# Reviewing a minibinder against a BrnT family toxin

The target is a BrnT family toxin from Cyanophyceae, possibly a single domain of the full protein. The site covers part of a β-sheet, the adjoining loops and a helical stretch near the C-terminus.

Target sequence: MGIKFNGFDWNQGNEQKCQKHGLIKSEIEAFFLGKLWVAPDVKHSDLEDRYLAVGRSSNGRPMFVAFTLRNYQGEILIRPISARYMHEREVTKYEEAFTKNED

The starting design is a helical minibinder of 87 residues: QEFEMELFFFILLLLEEAEKDVEKFSPKNKEKFANFLVESYAFAKKFLEENKDKLSEKQKKMVEEALEKIKEFMKKHLPEFYEKYLQ

The two are predicted to dock like this:
Amino acid sequence: MGIKFNGFDWNQGNEQKCQKHGLIKSEIEAFFLGKLWVAPDVKHSDLEDRYLAVGRSSNGRPMFVAFTLRNYQGEILIRPISARYMHEREVTKYEEAFTKNED
Amino acid sequence: QEFEMELFFFILLLLEEAEKDVEKFSPKNKEKFANFLVESYAFAKKFLEENKDKLSEKQKKMVEEALEKIKEFMKKHLPEFYEKYLQ
């Protein structure tokens, strides 16, 4: 489940939002170059189609990135909207599922 | 295959979150979510079939749970799409 794109659409607004939780632009860009799972972000897709990408950071941690696609003169750009690592309660829930079943 | 197991876990999380709000989705957003779930169901079935000899019983159960929860969600909340695509 990859995404075909030609680059990224960054400006001051989304840079601030995306780096709010400790991720920097280069980590977010590297995330989109790896294996991804992409879902529609239906809570926020009324005016513009938005997506939720799930994958791993370069250090192997699971990440979520909300994004949209922009078309500028035939160039398809990823516009990240927000980015975060998986929350601890999500990690704990994930680990409990695997730990319970390893026995 | 560990990445794919994380995807199935995230599908379960997305369903849990969507359960809270799905009745408020616009008709267009219900259709988008249903299409996503149909594609996810097909992917999970193919993944299970292609990897059955490589998966632990725990991993098989997680993929099977994802399949079951997708169907249950669509049957309960998106019945017109369940009938069309997954029945």
């Amino acid at each position: 489940m990859g995404i075909k794109f030609n680059g990224f659409d960054w400006n001051q607004g989304n840079e601030q939002k995306c780096q709010k939780h400790g991720l920097i632009k280069s980590e977010i860009e590297a995330f989109f170059l790896g294996k991804l799972w992409v879902a529609p972000d239906v809570k926020h897709s009324d005016l513009e189609d938005r997506y939720l990408a799930v994958g791993r950071s370069s250090n192997g941690r699971p990440m979520f990135v909300a994004f949209t696609l922009r078309n500028y003169q035939g160039e398809i750009l990823i516009r990240p909207i927000s980015a975060r690592y998986m929350h601890e309660r999500e990690v704990t829930k994930y680990e409990e599922a695997f730990t319970k079943n390893e026995d | 295959q560990e990445f794919e197991m994380e995807l199935f876990f995230f599908i379960l999380l997305l369903l849990e979150e969507a359960e809270k709000d799905v009745e408020k989705f616009s008709p267009k957003n219900k259709e988008k979510f249903a299409n996503f779930l149909v594609e996810s169901y097909a992917f999970a079935k193919k993944f299970l079939e292609e990897n059955k000899d490589k998966l632990s019983e725990k991993q098989k159960k997680m993929v099977e749970e994802a399949l079951e929860k997708i169907k249950e969600f669509m049957k309960k909340h998106l019945p017109e799409f369940y009938e069309k695509y997954l029945q």

All structures and binding outcomes here are computed, and none comes from a measurement. Each step alters the binder and is compared with the baseline, the best design up to that point.

## Helix 1 and the target's sheet

The first step puts histidine in place of Phe3, which rests against the target's Lys35, Leu36 and Gly55. Predicted binding is greatly improved, and His3 enters the baseline. The histidine keeps the Lys35 and Leu36 contacts, packs against the target's Trp37 and hydrogen-bonds to it, including through the backbone. A ring that can both pack and hydrogen-bond plausibly suits this strand. The pose also shifts, bringing the binder's Leu12 and Leu13 onto the target's Tyr94, so the gain may not all be local.

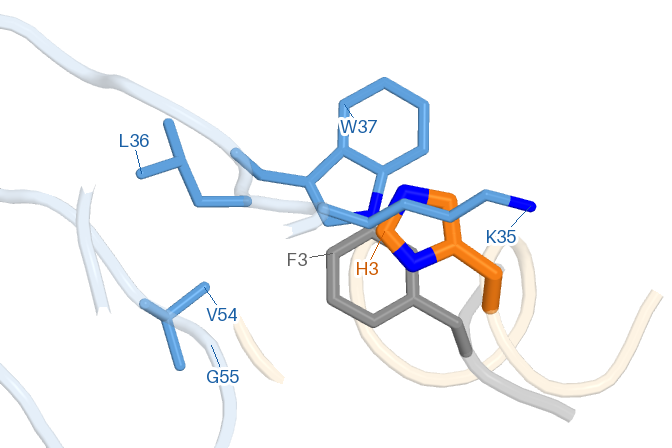
Histidine in place of Phe3 beside the target's Lys35, Leu36 and Trp37, with the old side chain gray, the new one orange and target residues blue. Dashes in these pictures mark polar contacts in a single prediction; the text goes by what most predictions agree on, which may be fewer bonds.

Next comes isoleucine in place of Leu14, which only grazes the target's Ala39 and Leu52. The calculation disfavors it. Ile14 keeps just a faint contact with Ala39, while the binder's His3 loses its packing and backbone hydrogen bond with the target's Trp37. Branching close to the backbone may disturb how the helix sits.

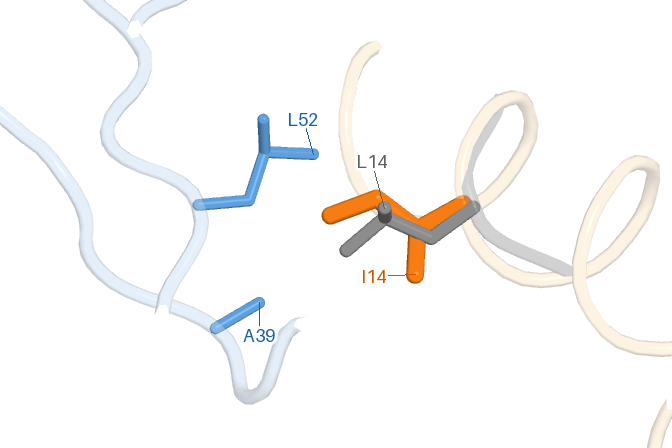
Isoleucine in place of Leu14, near the target's Ala39 and Leu52.

With serine in place of Asp21, a residue in slight contact with the target's Lys43, predicted binding is reduced. Ser21 brushes the same lysine, so the contacts explain little. Losing a negative charge near that lysine is a possible cause.

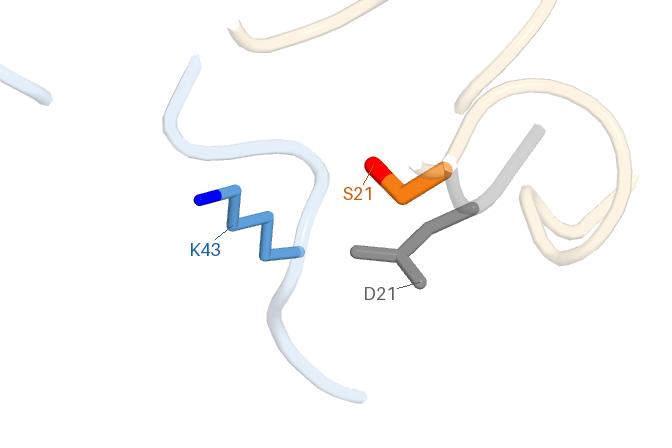
Serine in place of Asp21, with the target's Lys43.

## The target's C-terminal stretch and acidic loop

On helix 3, glutamate goes in place of Lys58, which lies against the target's Ala97 and Phe98 and hydrogen-bonds to the Phe98 backbone. Predicted binding is essentially unchanged, and the baseline keeps lysine. Glu58 only skims the target's Ala97 and Asn101, suggesting that the lysine's contacts contribute little.

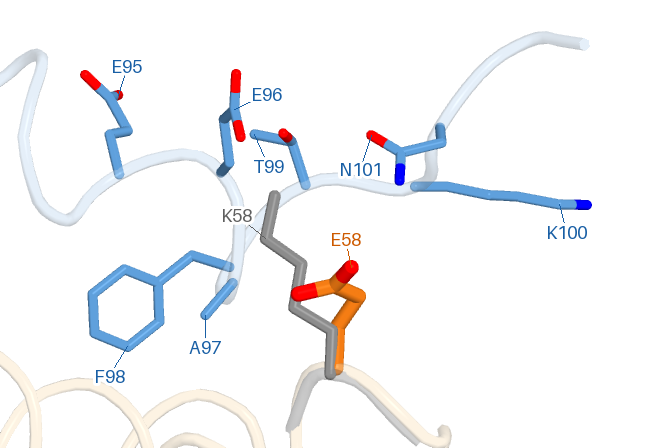
Glutamate in place of Lys58, along the target's stretch from Glu95 to Asn101.

Valine in place of Leu13 shortens a side chain that leans on the target's Tyr94. The calculation has no clear preference, so leucine stays. Val13 has only marginal contact with the target's Phe64 and Glu90, but the binder's Phe9 picks up Glu90, which may compensate.

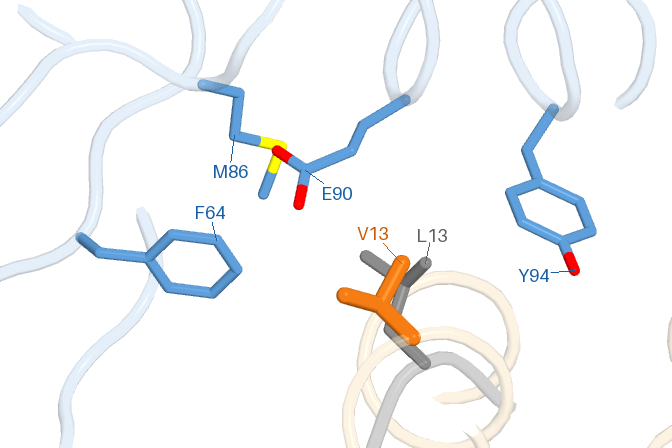
Valine in place of Leu13, among the target's Phe64, Met86, Glu90 and Tyr94.

The next step combines leucine in place of Phe9 with arginine in place of Lys32. Phe9 contacts the target's Met86 and Tyr94, while Lys32 lies on its Pro40 and forms a salt bridge with Asp49. Predicted binding is improved, and both substitutions are carried forward. Leu9 retains Tyr94. Arg32 keeps the lysine's contacts, packs against Asp49 and adds a hydrogen bond to the target's Arg50 backbone. Arginine's broad guanidinium group can serve a carboxylate and a backbone carbonyl at once, an attractive explanation, though this step cannot divide the credit.

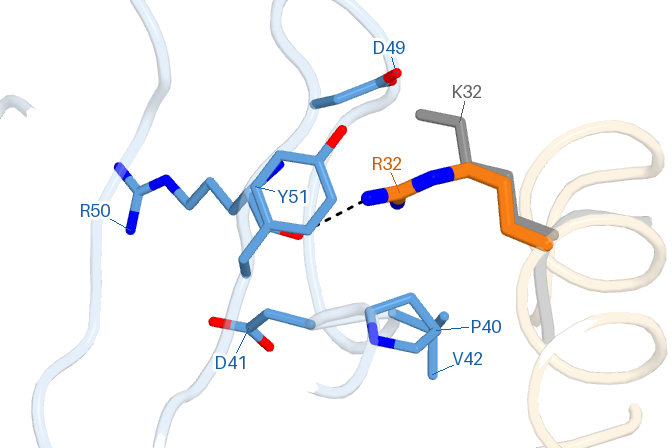
Arginine in place of Lys32, with the target's Pro40, Asp49 and Arg50.

## Around the target's Trp37, and the flanks of the site

Tryptophan in place of Glu4 enlarges a residue that makes only glancing contact with the target's Trp37. Predicted binding is reduced. Trp4 finds no stable partner, and the binder's His3 loses its contact with the target's Leu36 and a hydrogen bond to Trp37. The bulky ring seems to unsettle its neighbor while adding nothing.

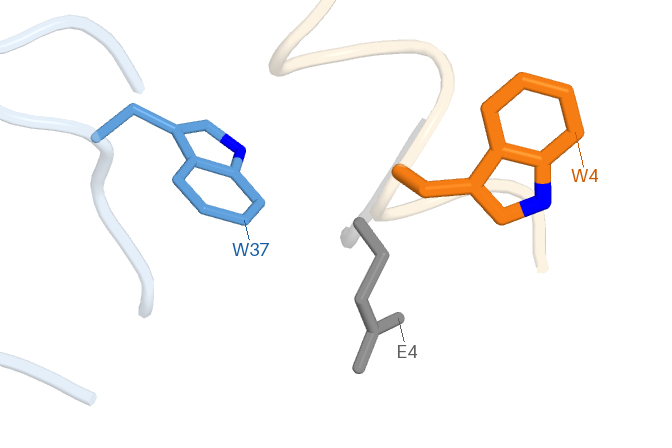
Tryptophan in place of Glu4, near the target's Trp37.

Helix 3 then receives asparagine in place of Lys58 and phenylalanine in place of Met62. In the current baseline, Lys58 hydrogen-bonds to the target's Thr99, and Met62 has no consistent target contact. The calculation strongly disfavors the pair. Asn58 holds no lasting contact, Phe62 meets the target's Ala97, and the binder's distant His3 loses contacts with the target's Leu36 and Trp37. The larger ring may alter how the binder seats, but neither substitution is tested alone.

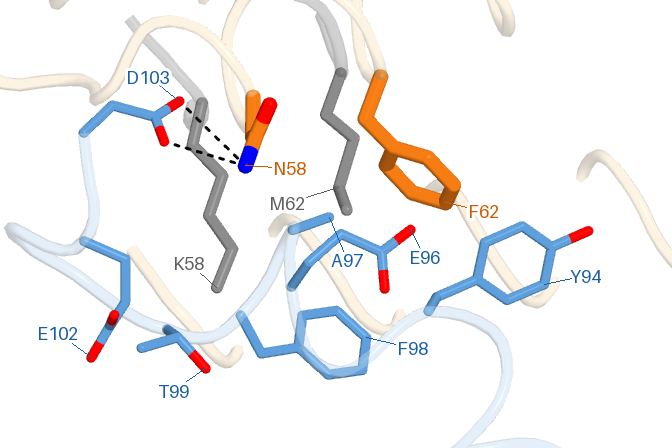
Asparagine in place of Lys58 and phenylalanine in place of Met62, facing the target's Ala97, Phe98 and Thr99.

Valine in place of His3 replaces the ring that spans the target's Lys35, Leu36 and Trp37 and hydrogen-bonds to the last of these. Predicted binding is reduced. Val3 merely packs against Trp37. Since the larger phenylalanine is also disfavored relative to histidine, hydrogen bonding probably matters here beyond size.

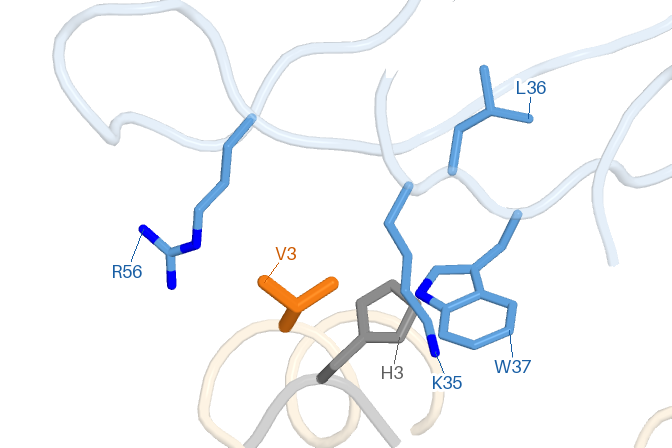
Valine in place of His3, beside the target's Lys35, Leu36 and Trp37.

Histidine in place of Glu6 comes together with aspartate in place of Leu7. Glu6 forms a salt bridge with the target's Arg56, and Leu7 sits against its Trp37. Predicted binding is sharply reduced. His6 packs against and hydrogen-bonds to Arg56, and Asp7 gains a salt bridge to the target's Lys35 while still touching Trp37. However, the pose shifts, and the binder's His3 loses Lys35, Leu36 and its backbone hydrogen bond to Trp37. The new polar contacts apparently fail to repay that loss.

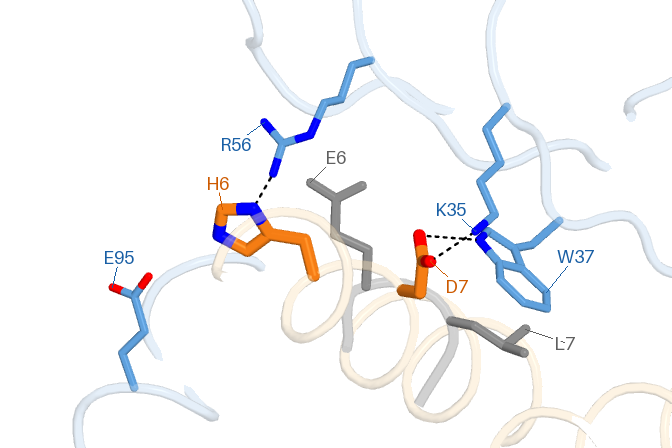
Histidine in place of Glu6 and aspartate in place of Leu7, with the target's Lys35, Trp37 and Arg56.

Another step pairs tryptophan in place of Leu12, now without a regular target contact, with arginine in place of Ser26, which hydrogen-bonds to the target's Asp46. The combination is disfavored by the calculation. Trp12 reaches the target's Tyr94 and Phe98, and Arg26 trades the hydrogen bond for packing on Ser45. The pose moves again, costing the binder's His3 the same contacts as in the previous step. Either larger side chain could be responsible.

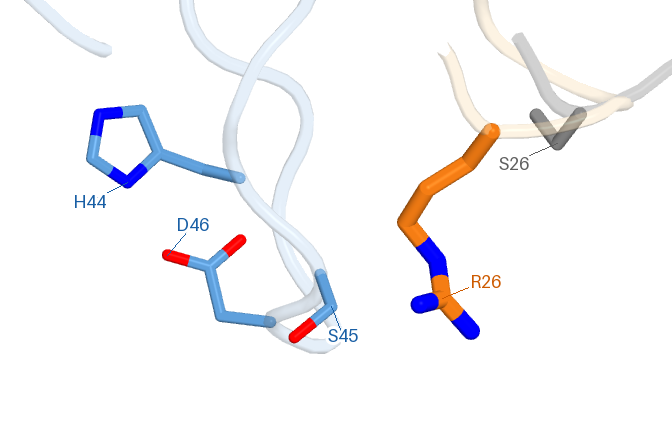
Arginine in place of Ser26, beside the target's His44, Ser45 and Asp46.

Two starting residues return with phenylalanine in place of His3 and lysine in place of Arg32. His3 engages the target's Lys35 to Trp37, and Arg32 its Pro40, Asp49 and Arg50 backbone. Predicted binding is greatly reduced. Phe3 lies against the target's Trp37 and Gly55 without hydrogen bonds, and Lys32 keeps Pro40 and the salt bridge but loses the Arg50 bond. Weaker anchoring at both sites is the likely reason.

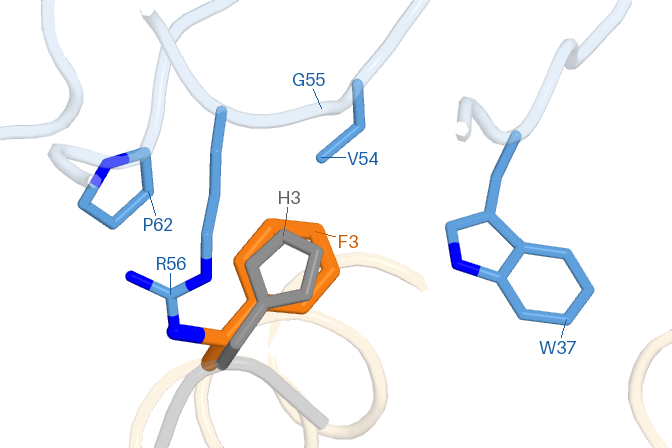
Phenylalanine in place of His3 near the target's Trp37 and Gly55, with the old binder laid onto the new pose.

## The hydrophobic face of helix 1

Glycine in place of Leu7 removes a side chain that rests on the target's Trp37. Predicted binding is about the same, and leucine is retained. Gly7 hardly reaches Trp37, so the leucine's packing appears dispensable, even with glycine's tendency to loosen a helix.

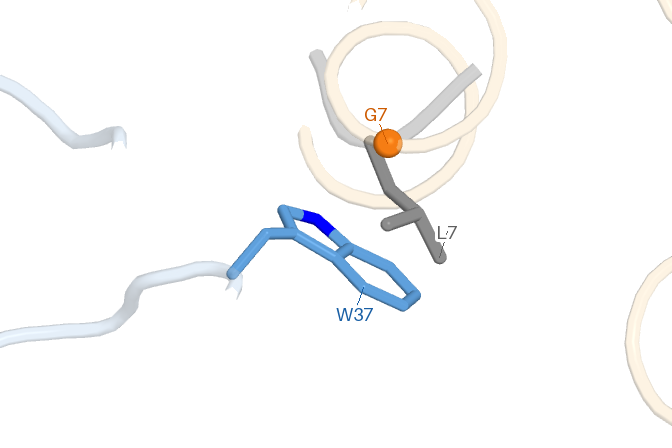
Glycine in place of Leu7, next to the target's Trp37.

Methionine in place of Leu9 is tried with leucine in place of Phe10. Leu9 touches the target's Tyr94, while Phe10 spreads across its Trp37, Ala39, Leu52, Val54 and Phe64. Predicted binding is effectively unchanged, and the baseline stands. Met9 adds the target's Lys93, whereas Leu10 keeps only Val54 and Phe64. This hydrophobic patch may not require an aromatic ring, although the substitutions could offset each other.

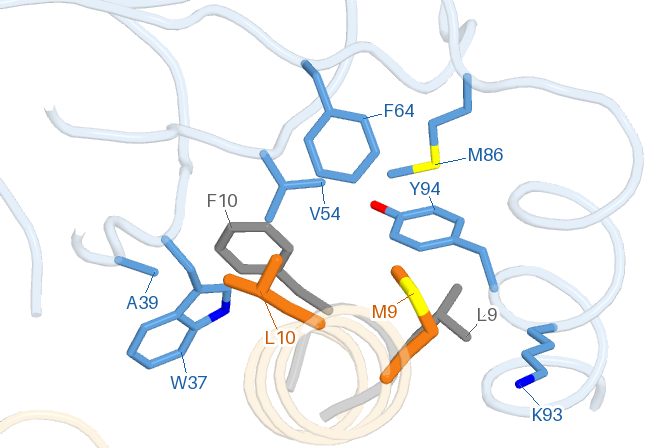
Methionine in place of Leu9 and leucine in place of Phe10, with the target's Trp37, Val54, Phe64, Lys93 and Tyr94.

Phenylalanine then goes in place of both His3, hydrogen-bonded to the target's Trp37, and Leu9, packed against its Tyr94. The calculation disfavors this design. Phe9 extends to the target's Lys93 and Ala97, but Phe3 contacts only Lys35. The missing bonds to Trp37 are the likelier cause, in line with the single substitutions at position 3.

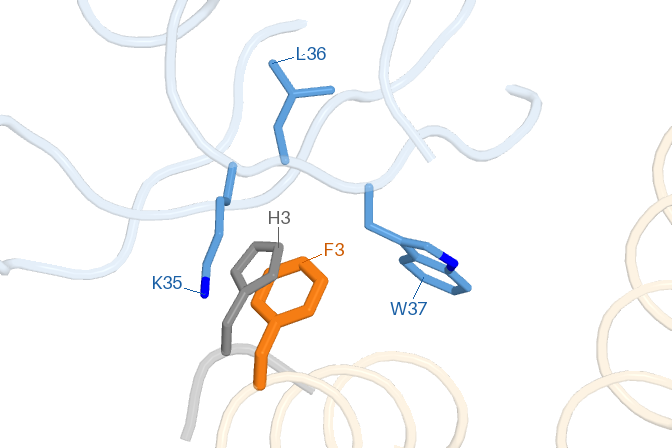
Phenylalanine in place of His3, with the target's Lys35, Leu36 and Trp37.

## Helix 2 and the rim of the sheet

Aspartate in place of Glu4 accompanies tyrosine in place of Asn29. Glu4 lightly touches the target's Trp37, and Asn29 lies against its Val42 and hydrogen-bonds to Asp46. Predicted binding is much reduced. Asp4 forms a salt bridge with the target's Lys35. Tyr29 gives up Asp46, packs on Pro40, Val42 and Ser45, and hydrogen-bonds to the Val42 backbone. The pose shifts and the binder's His3 loses its hydrogen bonds to Trp37, which probably outweighs the new contacts.

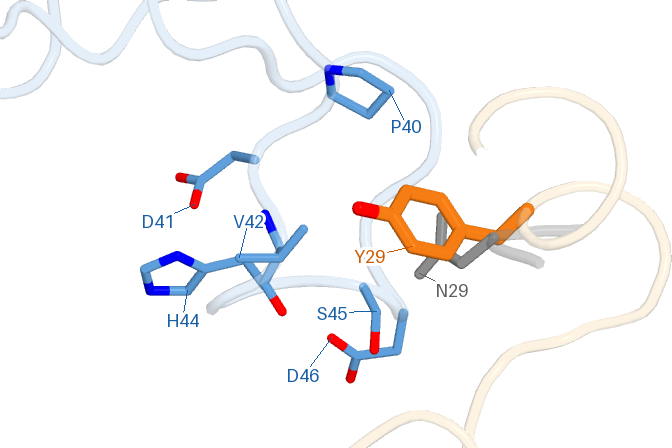
Tyrosine in place of Asn29, among the target's Pro40, Val42, Ser45 and Asp46.

Tryptophan in place of Phe36 enlarges the ring covering the target's Ala39 and Pro40. Predicted binding is improved, and Trp36 joins the baseline. It preserves that packing and adds a hydrogen bond to the target's Val38 backbone, although the binder's Ser26 and Asn29 lose their bonds to the target's Asp46. The indole NH likely supplies a donor for the strand that phenylalanine lacks.

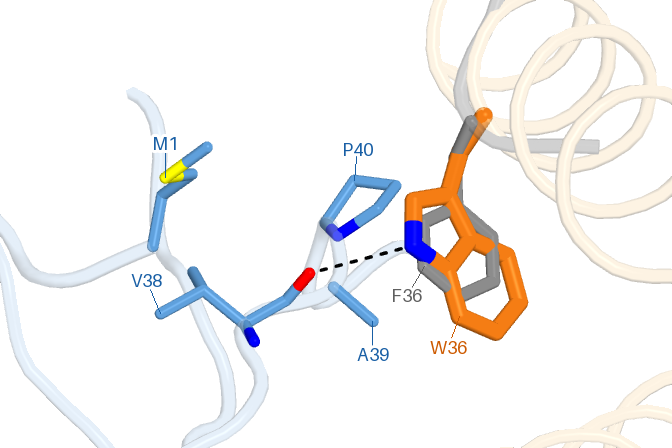
Tryptophan in place of Phe36, by the target's Val38, Ala39 and Pro40.

Leucine in place of Glu6 is combined with asparagine in place of Lys58. Glu6 pairs with the target's Arg56, and Lys58 rests against its Thr99. The calculation favors the pair, and both are kept. Leu6 settles on the target's Val54 and Gly55, and Asn58 touches Glu96. The binder's Glu2 takes over the Arg56 salt bridge, its Leu9 gains the target's Met86, and its Asp21 pairs with the target's Lys43. Covering a hydrophobic spot while keeping Arg56 paired is a plausible benefit, though neither substitution is isolated. Asn58's presence here also points to Phe62 as the likelier problem in the earlier helix 3 pair.

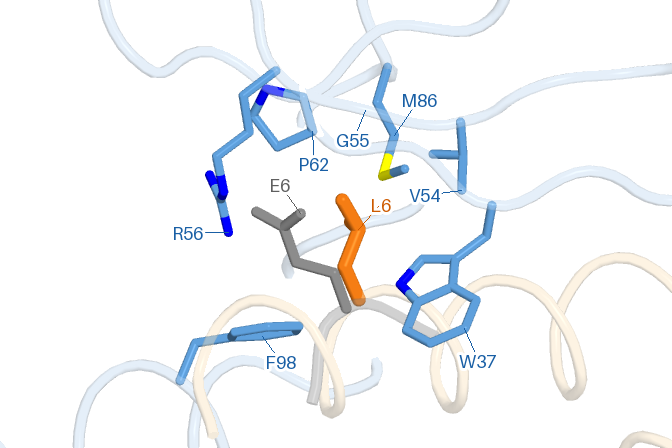
Leucine in place of Glu6, with the target's Val54, Gly55 and Arg56.

## The resulting design

That last baseline is the best design overall: QEHEMLLFLFILLLLEEAEKDVEKFSPKNKERFANWLVESYAFAKKFLEENKDKLSENQKKMVEEALEKIKEFMKKHLPEFYEKYLQ

It differs from the start by His3, Leu6, Leu9, Arg32, Trp36 and Asn58. Its predicted binding is greatly improved over the starting design, and its interface is modelled with confidence.

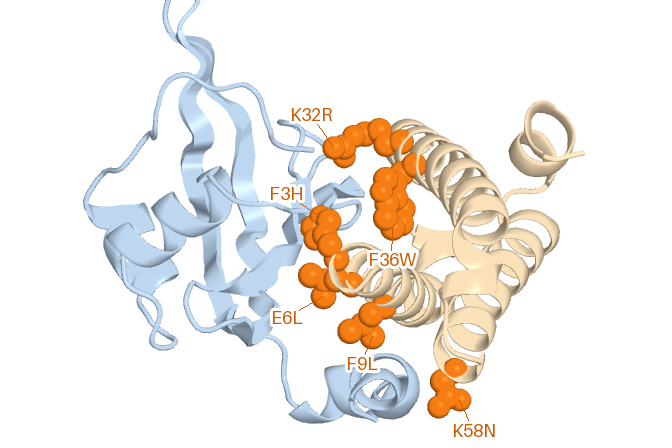
The whole final complex, with the target pale blue, the binder pale orange and side chains that differ from the start as orange spheres.

## What the target wants from a binder

The predictions most clearly favor rings that both pack and hydrogen-bond along the target's Lys35 to Pro40 segment: histidine at binder position 3 for Trp37, and tryptophan at 36 for the Val38 backbone. Each is supported by a single substitution.

They also favor hydrophobic side chains at binder positions 6, 9 and 10, covering the target's Val54, Phe64, Met86 and Tyr94, and arginine at 32, facing its Asp49 and Arg50 backbone. Here the evidence comes from paired substitutions. An acidic residue at 21, near the target's Lys43, is preferred to serine, and the binder's Glu2 and Glu16 provide modelled salt bridges to the target's Arg56 and Lys93. Binder positions 7, 13 and 58 show some tolerance.

The calculation argues against phenylalanine or valine at 3, tryptophan at 4 and isoleucine at 14. Aspartate at 4 or 7, histidine at 6, tryptophan at 12, arginine at 26, tyrosine at 29 and phenylalanine at 62 appear only in disfavored pairs and warrant caution. Above all, the predictions disfavor new contacts that come at the expense of the binder's His3 and its hold on the target's Trp37.